Interviewer: The target is an HPr domain-containing protein from a Planctomycetaceae bacterium, and the binder is a nanobody.

Target sequence: MEPLPSTMFVKQETVCRRIVVVNMENGLHLVPCSRIAQTASKFECAIQITKDDNTVDAKNIFDLMTLNAVNGASLTIQAKGDGAEQLVAALVNLFDTNFAEE

Starting design: DVQLVESGGGLVQPGGSLRLSCAYSGSFTGDYLMDWYRQAPGKERELVAGILRRIGGSADSTNYADSVKGRFTISRDSAKNTVYLQMNSLKPEDTAVYYCNADVVRGGRGYEYWGQGTQVTVSS

Here is the predicted structure of the unmutated complex.
């Protein structure tokens, strides 16, 4: 008789999430989506963005485009793992500055 | 200025229940996200449960950590400016300081606020 697993030790991961708003006339078009994906790809942690009930991998530019996030849309950003707080802060800054090139 | 005040913590036996409250000041007229985090001594802060309210949306969106699914329920009462965390079937592993966290949309921007925390102790 093989022993059953008696416990599952779940390793706690750092989780960070914030709400952000799209403040651009053309919405979250290709350029902002590219910048999100490029920024997120600098980090090893997992990162997702949700609009309404649609959740996508924020490291995938094409998935980001599928959000169809227009001007005024509210999005939830959530990261899990090492660097989660720093990644979320970086993305919040992109949204808060409306993806300005400065 | 928004302030969050947690209450409802305390000492409870394993298997017991507690209801935490997060009372917020001000009027949340836009979208907002209310999360409960917890932190045990020597451990990293953990997201426990969250509730997202959308203007013009149908139902609130809720989420839970795997470790609390089926035992904890998050809800809100906007008339009382309060978000609740009902914690059932409590285990010693649930012992932590529980923090309320709010992200409030105002003027086209999200603003983050934290409460000071309430202690939950689950012990025989």
């Amino acid at each position: 008789m093989e022993p059953l697993p008696s416990t599952m030790f779940v390793k706690q991961e750092t989780v960070c999430r914030r709400i952000v708003v799209v403040n651009m006339e053309n919405g979250l078009h290709l350029v902002p989506c590219s910048r999100i994906a490029q920024t997120a790809s600098k980090f090893e942690c997992a990162i997702q963005i949700t609009k309404d009930d649609n959740t996508v991998d924020a490291k995938n530019i094409f998935d980001l485009m599928t959000l169809n996030a227009v001007n005024g849309a509210s999005l939830t950003i959530q990261a899990k793992g090492d660097g989660a707080e720093q990644l979320v802060a970086a993305l919040v800054n992109l949204f808060d500055t409306n993806f300005a090139e400065e | 200025d928004v302030q969050l005040v947690e209450s409802g913590g305390g000492l409870v036996q394993p298997g017991g229940s507690l209801r935490l409250s997060c009372a917020y000041s001000g009027s949340f007229t836009g979208d907002y996200l209310m999360d409960w985090y917890r932190q045990a001594p020597g451990k990293e802060r953990e997201l426990v449960a969250g509730i997202l309210r959308r203007i013009g949306g149908s139902a609130d969106s809720t989420n839970y950590a795997d470790s609390v699914k089926g035992r904890f329920t998050i809800s809100r009462d906007s008339a009382k400016n309060t978000v609740y965390l009902q914690m059932n079937s409590l285990k010693p592993e649930d012992t932590a300081v529980y923090y309320c966290n709010a992200d409030v949309v105002r003027g086209g921007r999200g603003y983050e606020y934290w409460g000071q925390g309430t202690q939950v102790t689950v012990s025989s």

How does the nanobody sit?

Designer: Its structures and binding effects are all computed, not measured. Numbering is sequential, with no antibody scheme. In CDR1, Asp35 forms a salt bridge with target Arg17. In CDR3, Asp103 and Glu112 pair with target Arg18, Val105 rests on target Ile19 and Val21, and Arg109 pairs with target Asp96. This design is our reference until another improves on it.

Interviewer: Binder Ile51 grazes target Arg17, and Arg109 has that salt bridge. Does mutating isoleucine 51 to threonine and arginine 109 to aspartate weaken binding?

Designer: Yes, it is predicted to be far weaker, and no reliable pose emerges. Aspartate may repel target Asp96, though either mutation could be responsible.

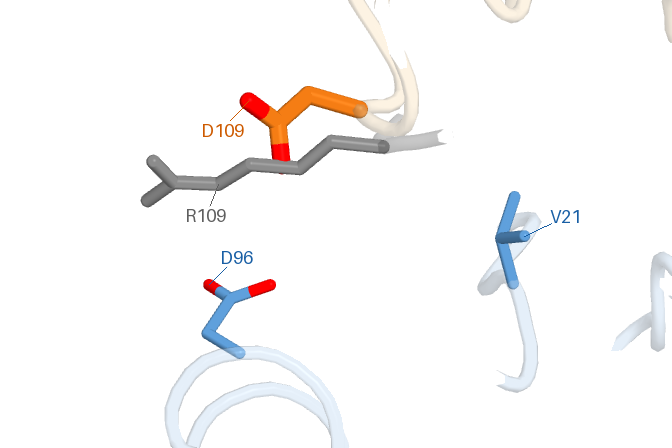
Arginine 109 to aspartate near target Val21 and Asp96, with the old side chain gray, the new one orange and target residues blue. In every panel, a dashed line is a polar contact in that particular model; the text counts only contacts that most of the models share.

Interviewer: Binder Val104 has no steady contact, while Glu112 lies against target Arg18. Do valine 104 to isoleucine and glutamate 112 to glycine hold the target more firmly?

Designer: No, less firmly, by prediction. Ile104 finds no steady partner either, and Gly112 hardly reaches target Arg18, so lost packing may be the cost.

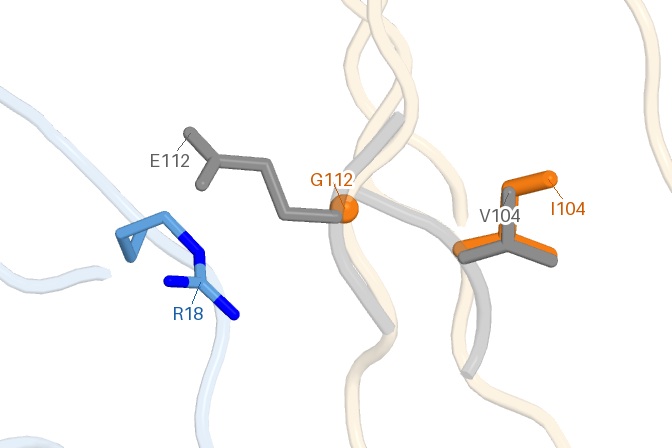
Glutamate 112 to glycine and valine 104 to isoleucine, with target Arg18.

Interviewer: Binder Asp35 pairs with target Arg17, and Gly108's backbone hydrogen-bonds to target Asn23. Should aspartate 35 to glutamate with glycine 108 to histidine improve the design?

Designer: No, expect a large decline. Glu35 keeps the salt bridge and His108 rests on target Asn23, but binder Leu47 loses its packing against target Arg17. The longer acid may shift that arginine.

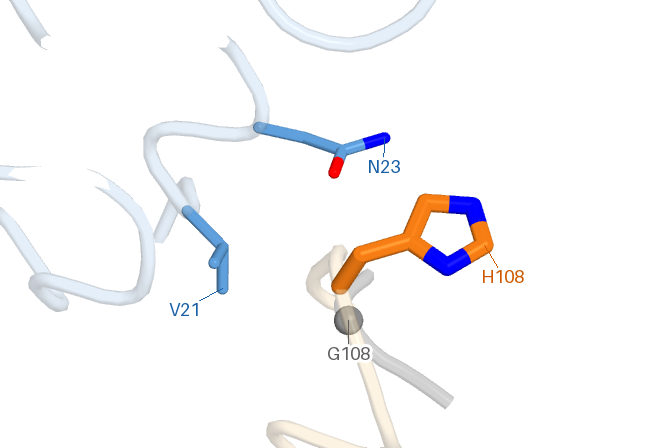
Glycine 108 to histidine, with target Val21 and Asn23.

Interviewer: Take the same Gly108, and Glu112 with its bridge to target Arg18. Do glycine 108 to arginine and glutamate 112 to glutamine make a weaker binder?

Designer: A stronger one is predicted, in fact, and it becomes the reference. Arg108 keeps the backbone bond and adds packing against target Asn23. Gln112 still lies on target Arg18, without the salt bridge. The added packing may outweigh that loss and the contacts dropped by binder Glu46 and Leu47.

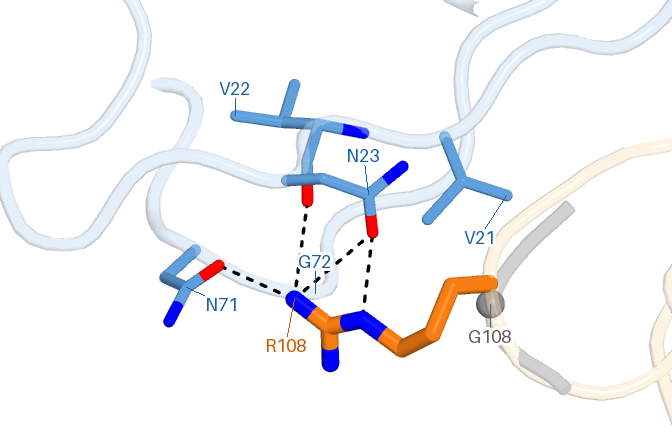
Glycine 108 to arginine, with target Val21, Asn23 and Asn71.

Interviewer: Binder Arg54 touches target Asp52 and pairs with target Asp53. Does arginine 54 to lysine give a firmer hold than the reference?

Designer: No, the modelled hold is about as firm, so arginine stays. Lys54 pairs with target Asp52 and hydrogen-bonds to target Ser74, apparently an even trade.

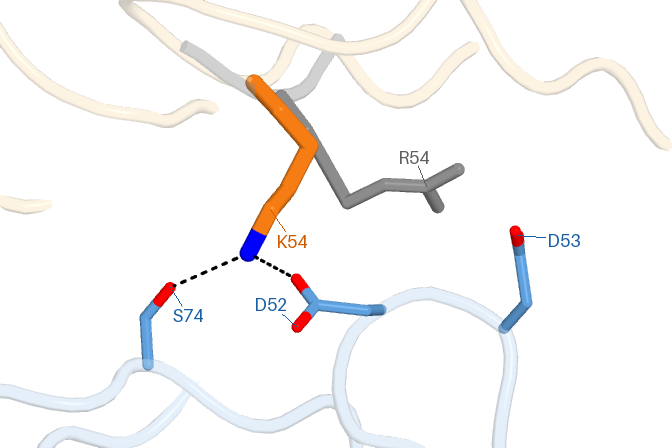
Arginine 54 to lysine, with target Asp52, Asp53 and Ser74.

Interviewer: Binder Tyr32 brushes target Ile19, and Gln112 lies on target Arg18. Should we expect improvement from tyrosine 32 to glutamate and glutamine 112 to aspartate?

Designer: No, expect a steep decline. Both contacts persist, but binder Val105 comes off target Ile19. That hydrophobic loss may contribute, though the contacts hardly explain so large a drop.

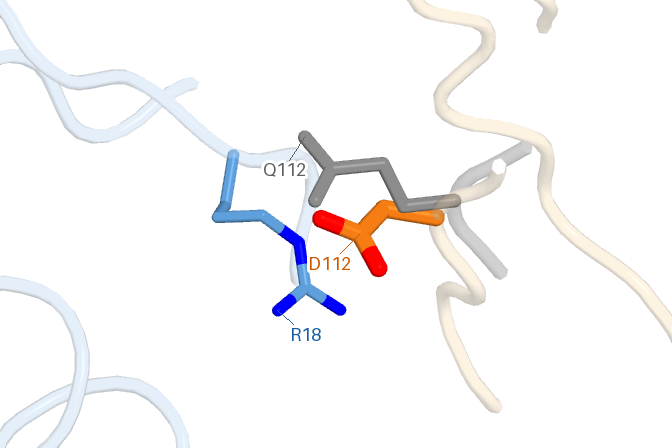
Glutamine 112 to aspartate, with target Arg18.

Interviewer: With Tyr32 at the edge of target Ile19 and Arg108 against target Asn23, do tyrosine 32 to isoleucine and arginine 108 to glycine weaken binding?

Designer: Yes, weaker binding is predicted. Ile32 remains peripheral. Gly108 keeps the backbone bond but loses the packing, and binder Asp31 loses its hydrogen bond to target Ser74. Either loss could matter.

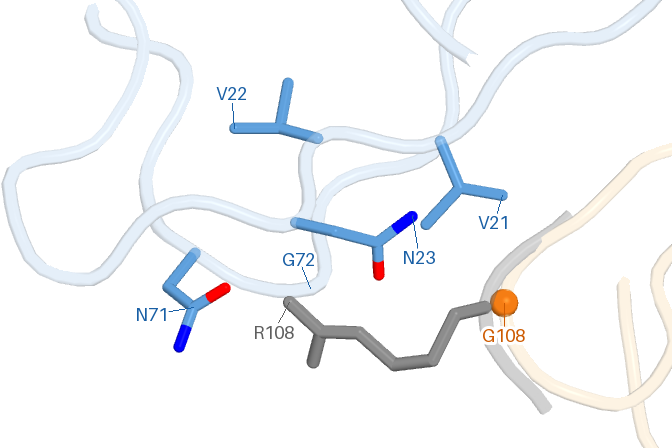
Arginine 108 to glycine, with target Val21, Asn23 and Asn71.

Interviewer: Binder Gly110 skims target Arg18, Ile19 and Val21. Is the target held more firmly with glycine 110 to valine, alongside arginine 108 to glycine?

Designer: No, less firmly, as modelled. Val110 settles against target Ile19, Val20 and Val21, but position 108 loses its packing, as does binder Arg109 against target Asp96. Both designs restoring Gly108 decline, suggesting that arginine helps, although neither isolates it.

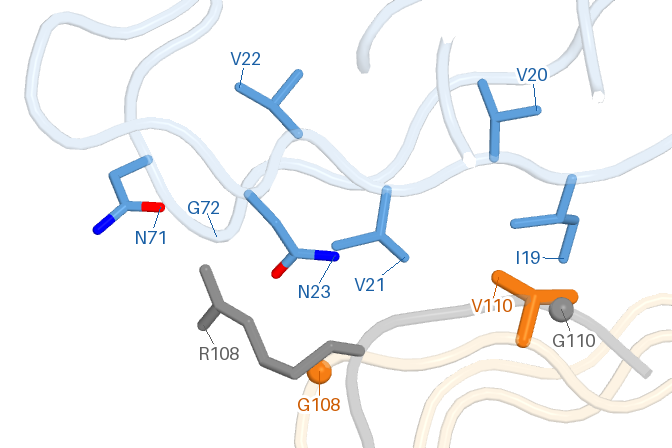
Arginine 108 to glycine and glycine 110 to valine, with target Ile19, Val20, Val21 and Asn23.

Interviewer: Binder Val105 covers target Ile19 and Val21, while Arg108 holds target Asn23. Would valine 105 to tyrosine and arginine 108 to lysine be an improvement?

Designer: No, expect a large decline. Tyr105 hydrogen-bonds to target Asn23 and keeps target Val21, but leaves target Ile19. Lys108 loses the backbone bond. The bulky ring may displace the loop.

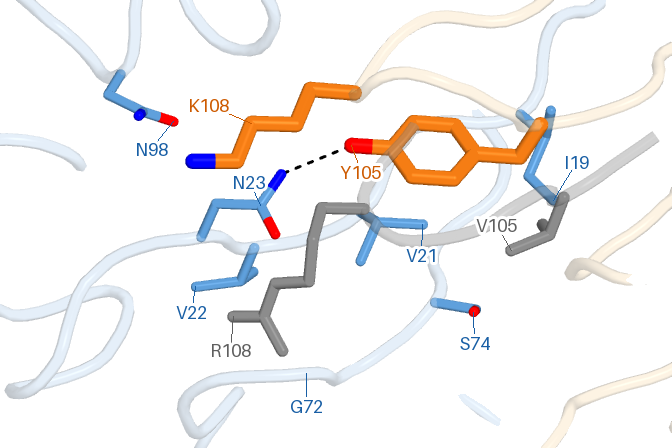
Valine 105 to tyrosine and arginine 108 to lysine, with target Ile19, Val21 and Asn23.

Interviewer: Binder Asp35 pairs with target Arg17, and Gly110 lightly touches the same strand. Do aspartate 35 to serine and glycine 110 to aspartate make a weaker binder?

Designer: Yes, far weaker in the prediction, with no dependable pose. Serine cannot form the salt bridge, and the new acid may sit poorly near target Asp96.

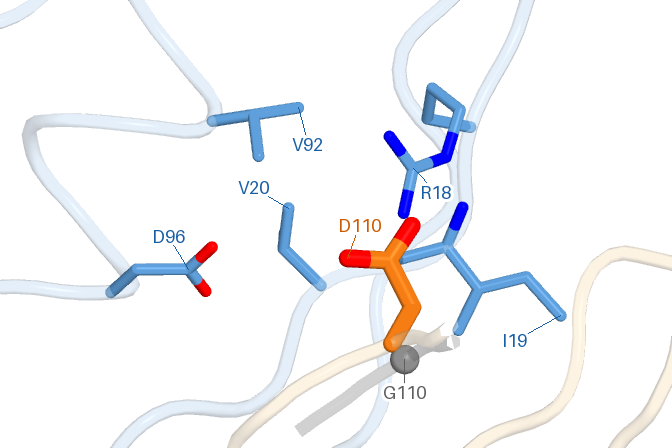
Glycine 110 to aspartate, laid onto the reference pose, with target Arg18, Ile19 and Asp96.

Interviewer: Binder Gly50 grazes target Arg17. Asp103 pairs with target Arg18 and hydrogen-bonds to the backbone of target Ile19. Do glycine 50 to aspartate and aspartate 103 to serine tighten the hold?

Designer: No, the computed hold is much looser. Ser103 loses both polar contacts, and Asp50 takes over target Arg17 from binder Asp35. The new salt bridge seems merely to replace an existing one.

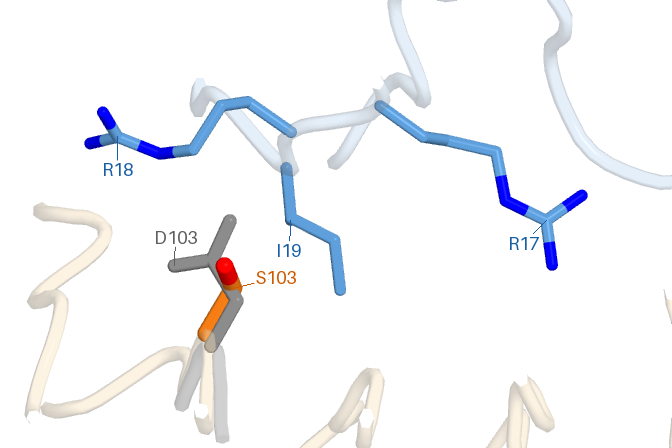
Aspartate 103 to serine, with target Arg17, Arg18 and Ile19.

Interviewer: Consider the acids paired with target Arg17 and Arg18. Should aspartate 35 to glycine and aspartate 103 to tyrosine improve things?

Designer: No, expect a severe decline. The binder has no convincing placement, plausibly because both arginines lose their charge partners.

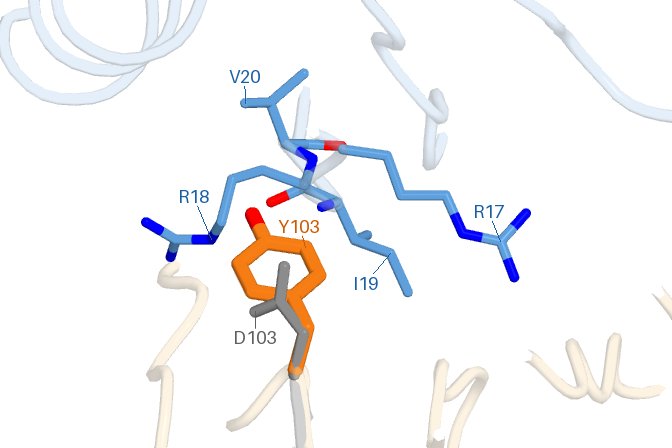
Aspartate 103 to tyrosine, laid onto the reference pose, with target Arg17, Arg18 and Ile19.

Interviewer: Target Arg17 is paired with binder Asp35 and brushed by Gly50. Do aspartate 35 to glutamine and glycine 50 to tryptophan weaken binding?

Designer: Yes, it is predicted to be much weaker. Gln35 hydrogen-bonds to that arginine's backbone and Trp50 leans against the residue, but these neutral contacts apparently cannot replace the salt bridge.

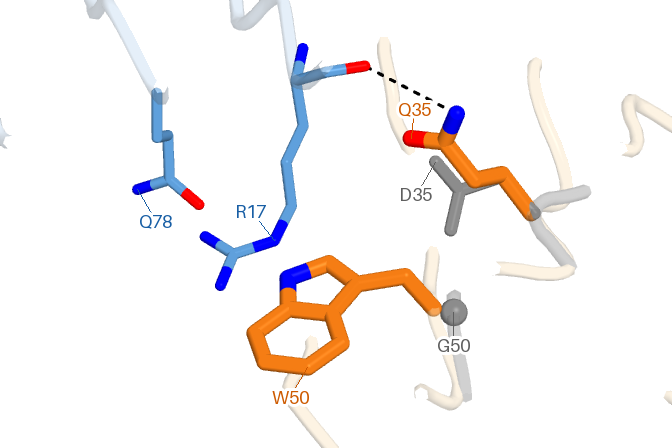
Aspartate 35 to glutamine and glycine 50 to tryptophan, with target Arg17 and Gln78.

Interviewer: Binder Arg53 makes no lasting target contact. Does arginine 53 to isoleucine leave the target more firmly bound?

Designer: Yes, more firmly, by prediction, making this the new reference. Ile53 has no lasting contact either. Elsewhere, binder Leu33 meets target Arg18, and binder Tyr37 touches target Cys16 and bonds to the backbone of target Arg17, while binder Arg54 leaves target Asp52. The benefit looks indirect, perhaps through the shape of CDR2.

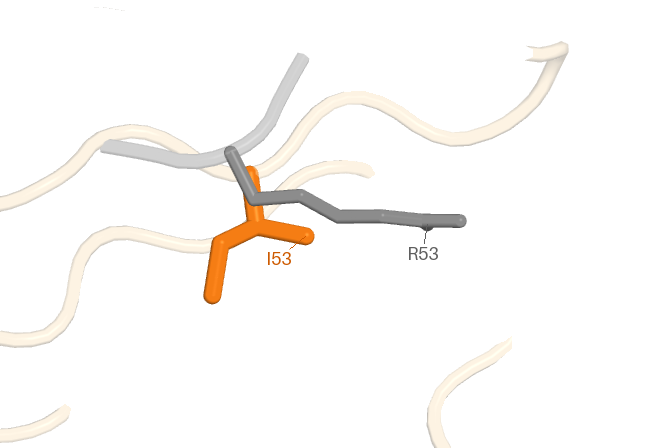
Arginine 53 to isoleucine, with no target residue close enough to draw.

Interviewer: Binder Met34 has no steady contact, and Leu52 just reaches target Ile19 and Thr76. Should methionine 34 to leucine and leucine 52 to threonine improve the design?

Designer: Yes, improvement is expected, and both join the reference. Leu34 grazes target Arg17, Thr52 hydrogen-bonds to it, and binder Arg54 returns to target Asp52. A small hydroxyl side chain plausibly suits Arg17, though neither mutation appears alone.

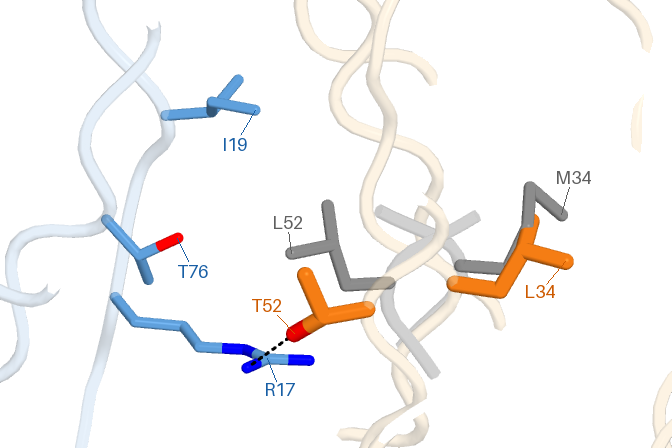
Leucine 52 to threonine and methionine 34 to leucine, with target Arg17, Ile19 and Thr76.

Interviewer: Binder Asp35 still pairs with target Arg17. Does aspartate 35 to arginine make a weaker binder?

Designer: Yes, a far weaker one is predicted, without a reliable pose. This single mutation probably turns attraction into repulsion while adding bulk.

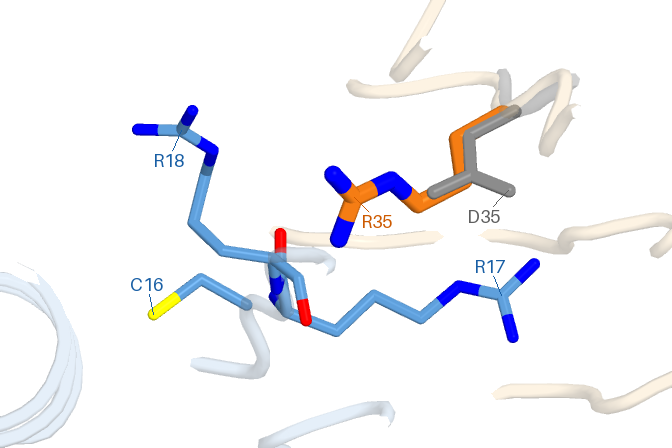
Aspartate 35 to arginine, laid onto the reference pose, with target Cys16, Arg17 and Arg18.

Interviewer: Which design comes out best overall?

Designer: The one combining methionine 34 to leucine, leucine 52 to threonine, arginine 53 to isoleucine, glycine 108 to arginine and glutamate 112 to glutamine. It is predicted to bind far better than the start, with a confidently modelled interface.

Its sequence: DVQLVESGGGLVQPGGSLRLSCAYSGSFTGDYLLDWYRQAPGKERELVAGITIRIGGSADSTNYADSVKGRFTISRDSAKNTVYLQMNSLKPEDTAVYYCNADVVRGRRGYQYWGQGTQVTVSS

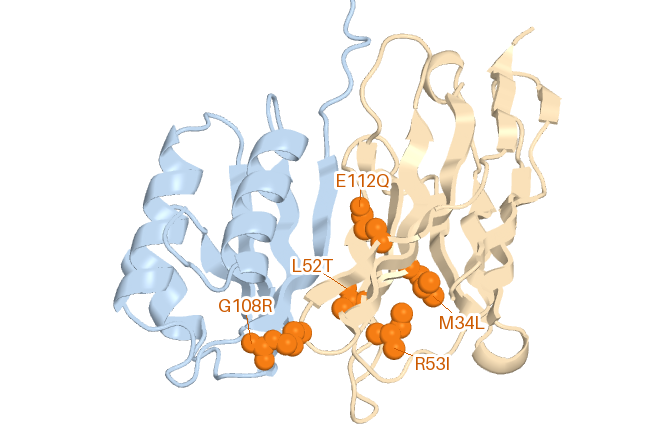
The whole final complex, target pale blue and binder pale orange, with side chains that differ from the start as orange spheres.

Interviewer: What does this target want from a binder?

Designer: The predictions favor matching the target strand from Arg17 to Val21. That means short acids at binder positions 35 and 103 for target Arg17 and Arg18, and a compact hydrophobic residue at 105 for target Ile19 and Val21.

Around that core, they favor arginine at 108 against target Asn23, a positive charge at 109 for target Asp96, and a side chain at 112 that can lie along target Arg18, even a neutral one. Threonine at 52 offers target Arg17 a hydrogen bond, and isoleucine beats arginine at 53 without a steady contact of its own. Most of these preferences come from paired mutations, so individual credit is tentative.

The predictions disfavor acids near target Asp96, a bulky ring at 105, and stripping the side chain from 108 or 112. Above all, they favor keeping Asp35: every design that replaces it fares far worse, even the one with glutamate.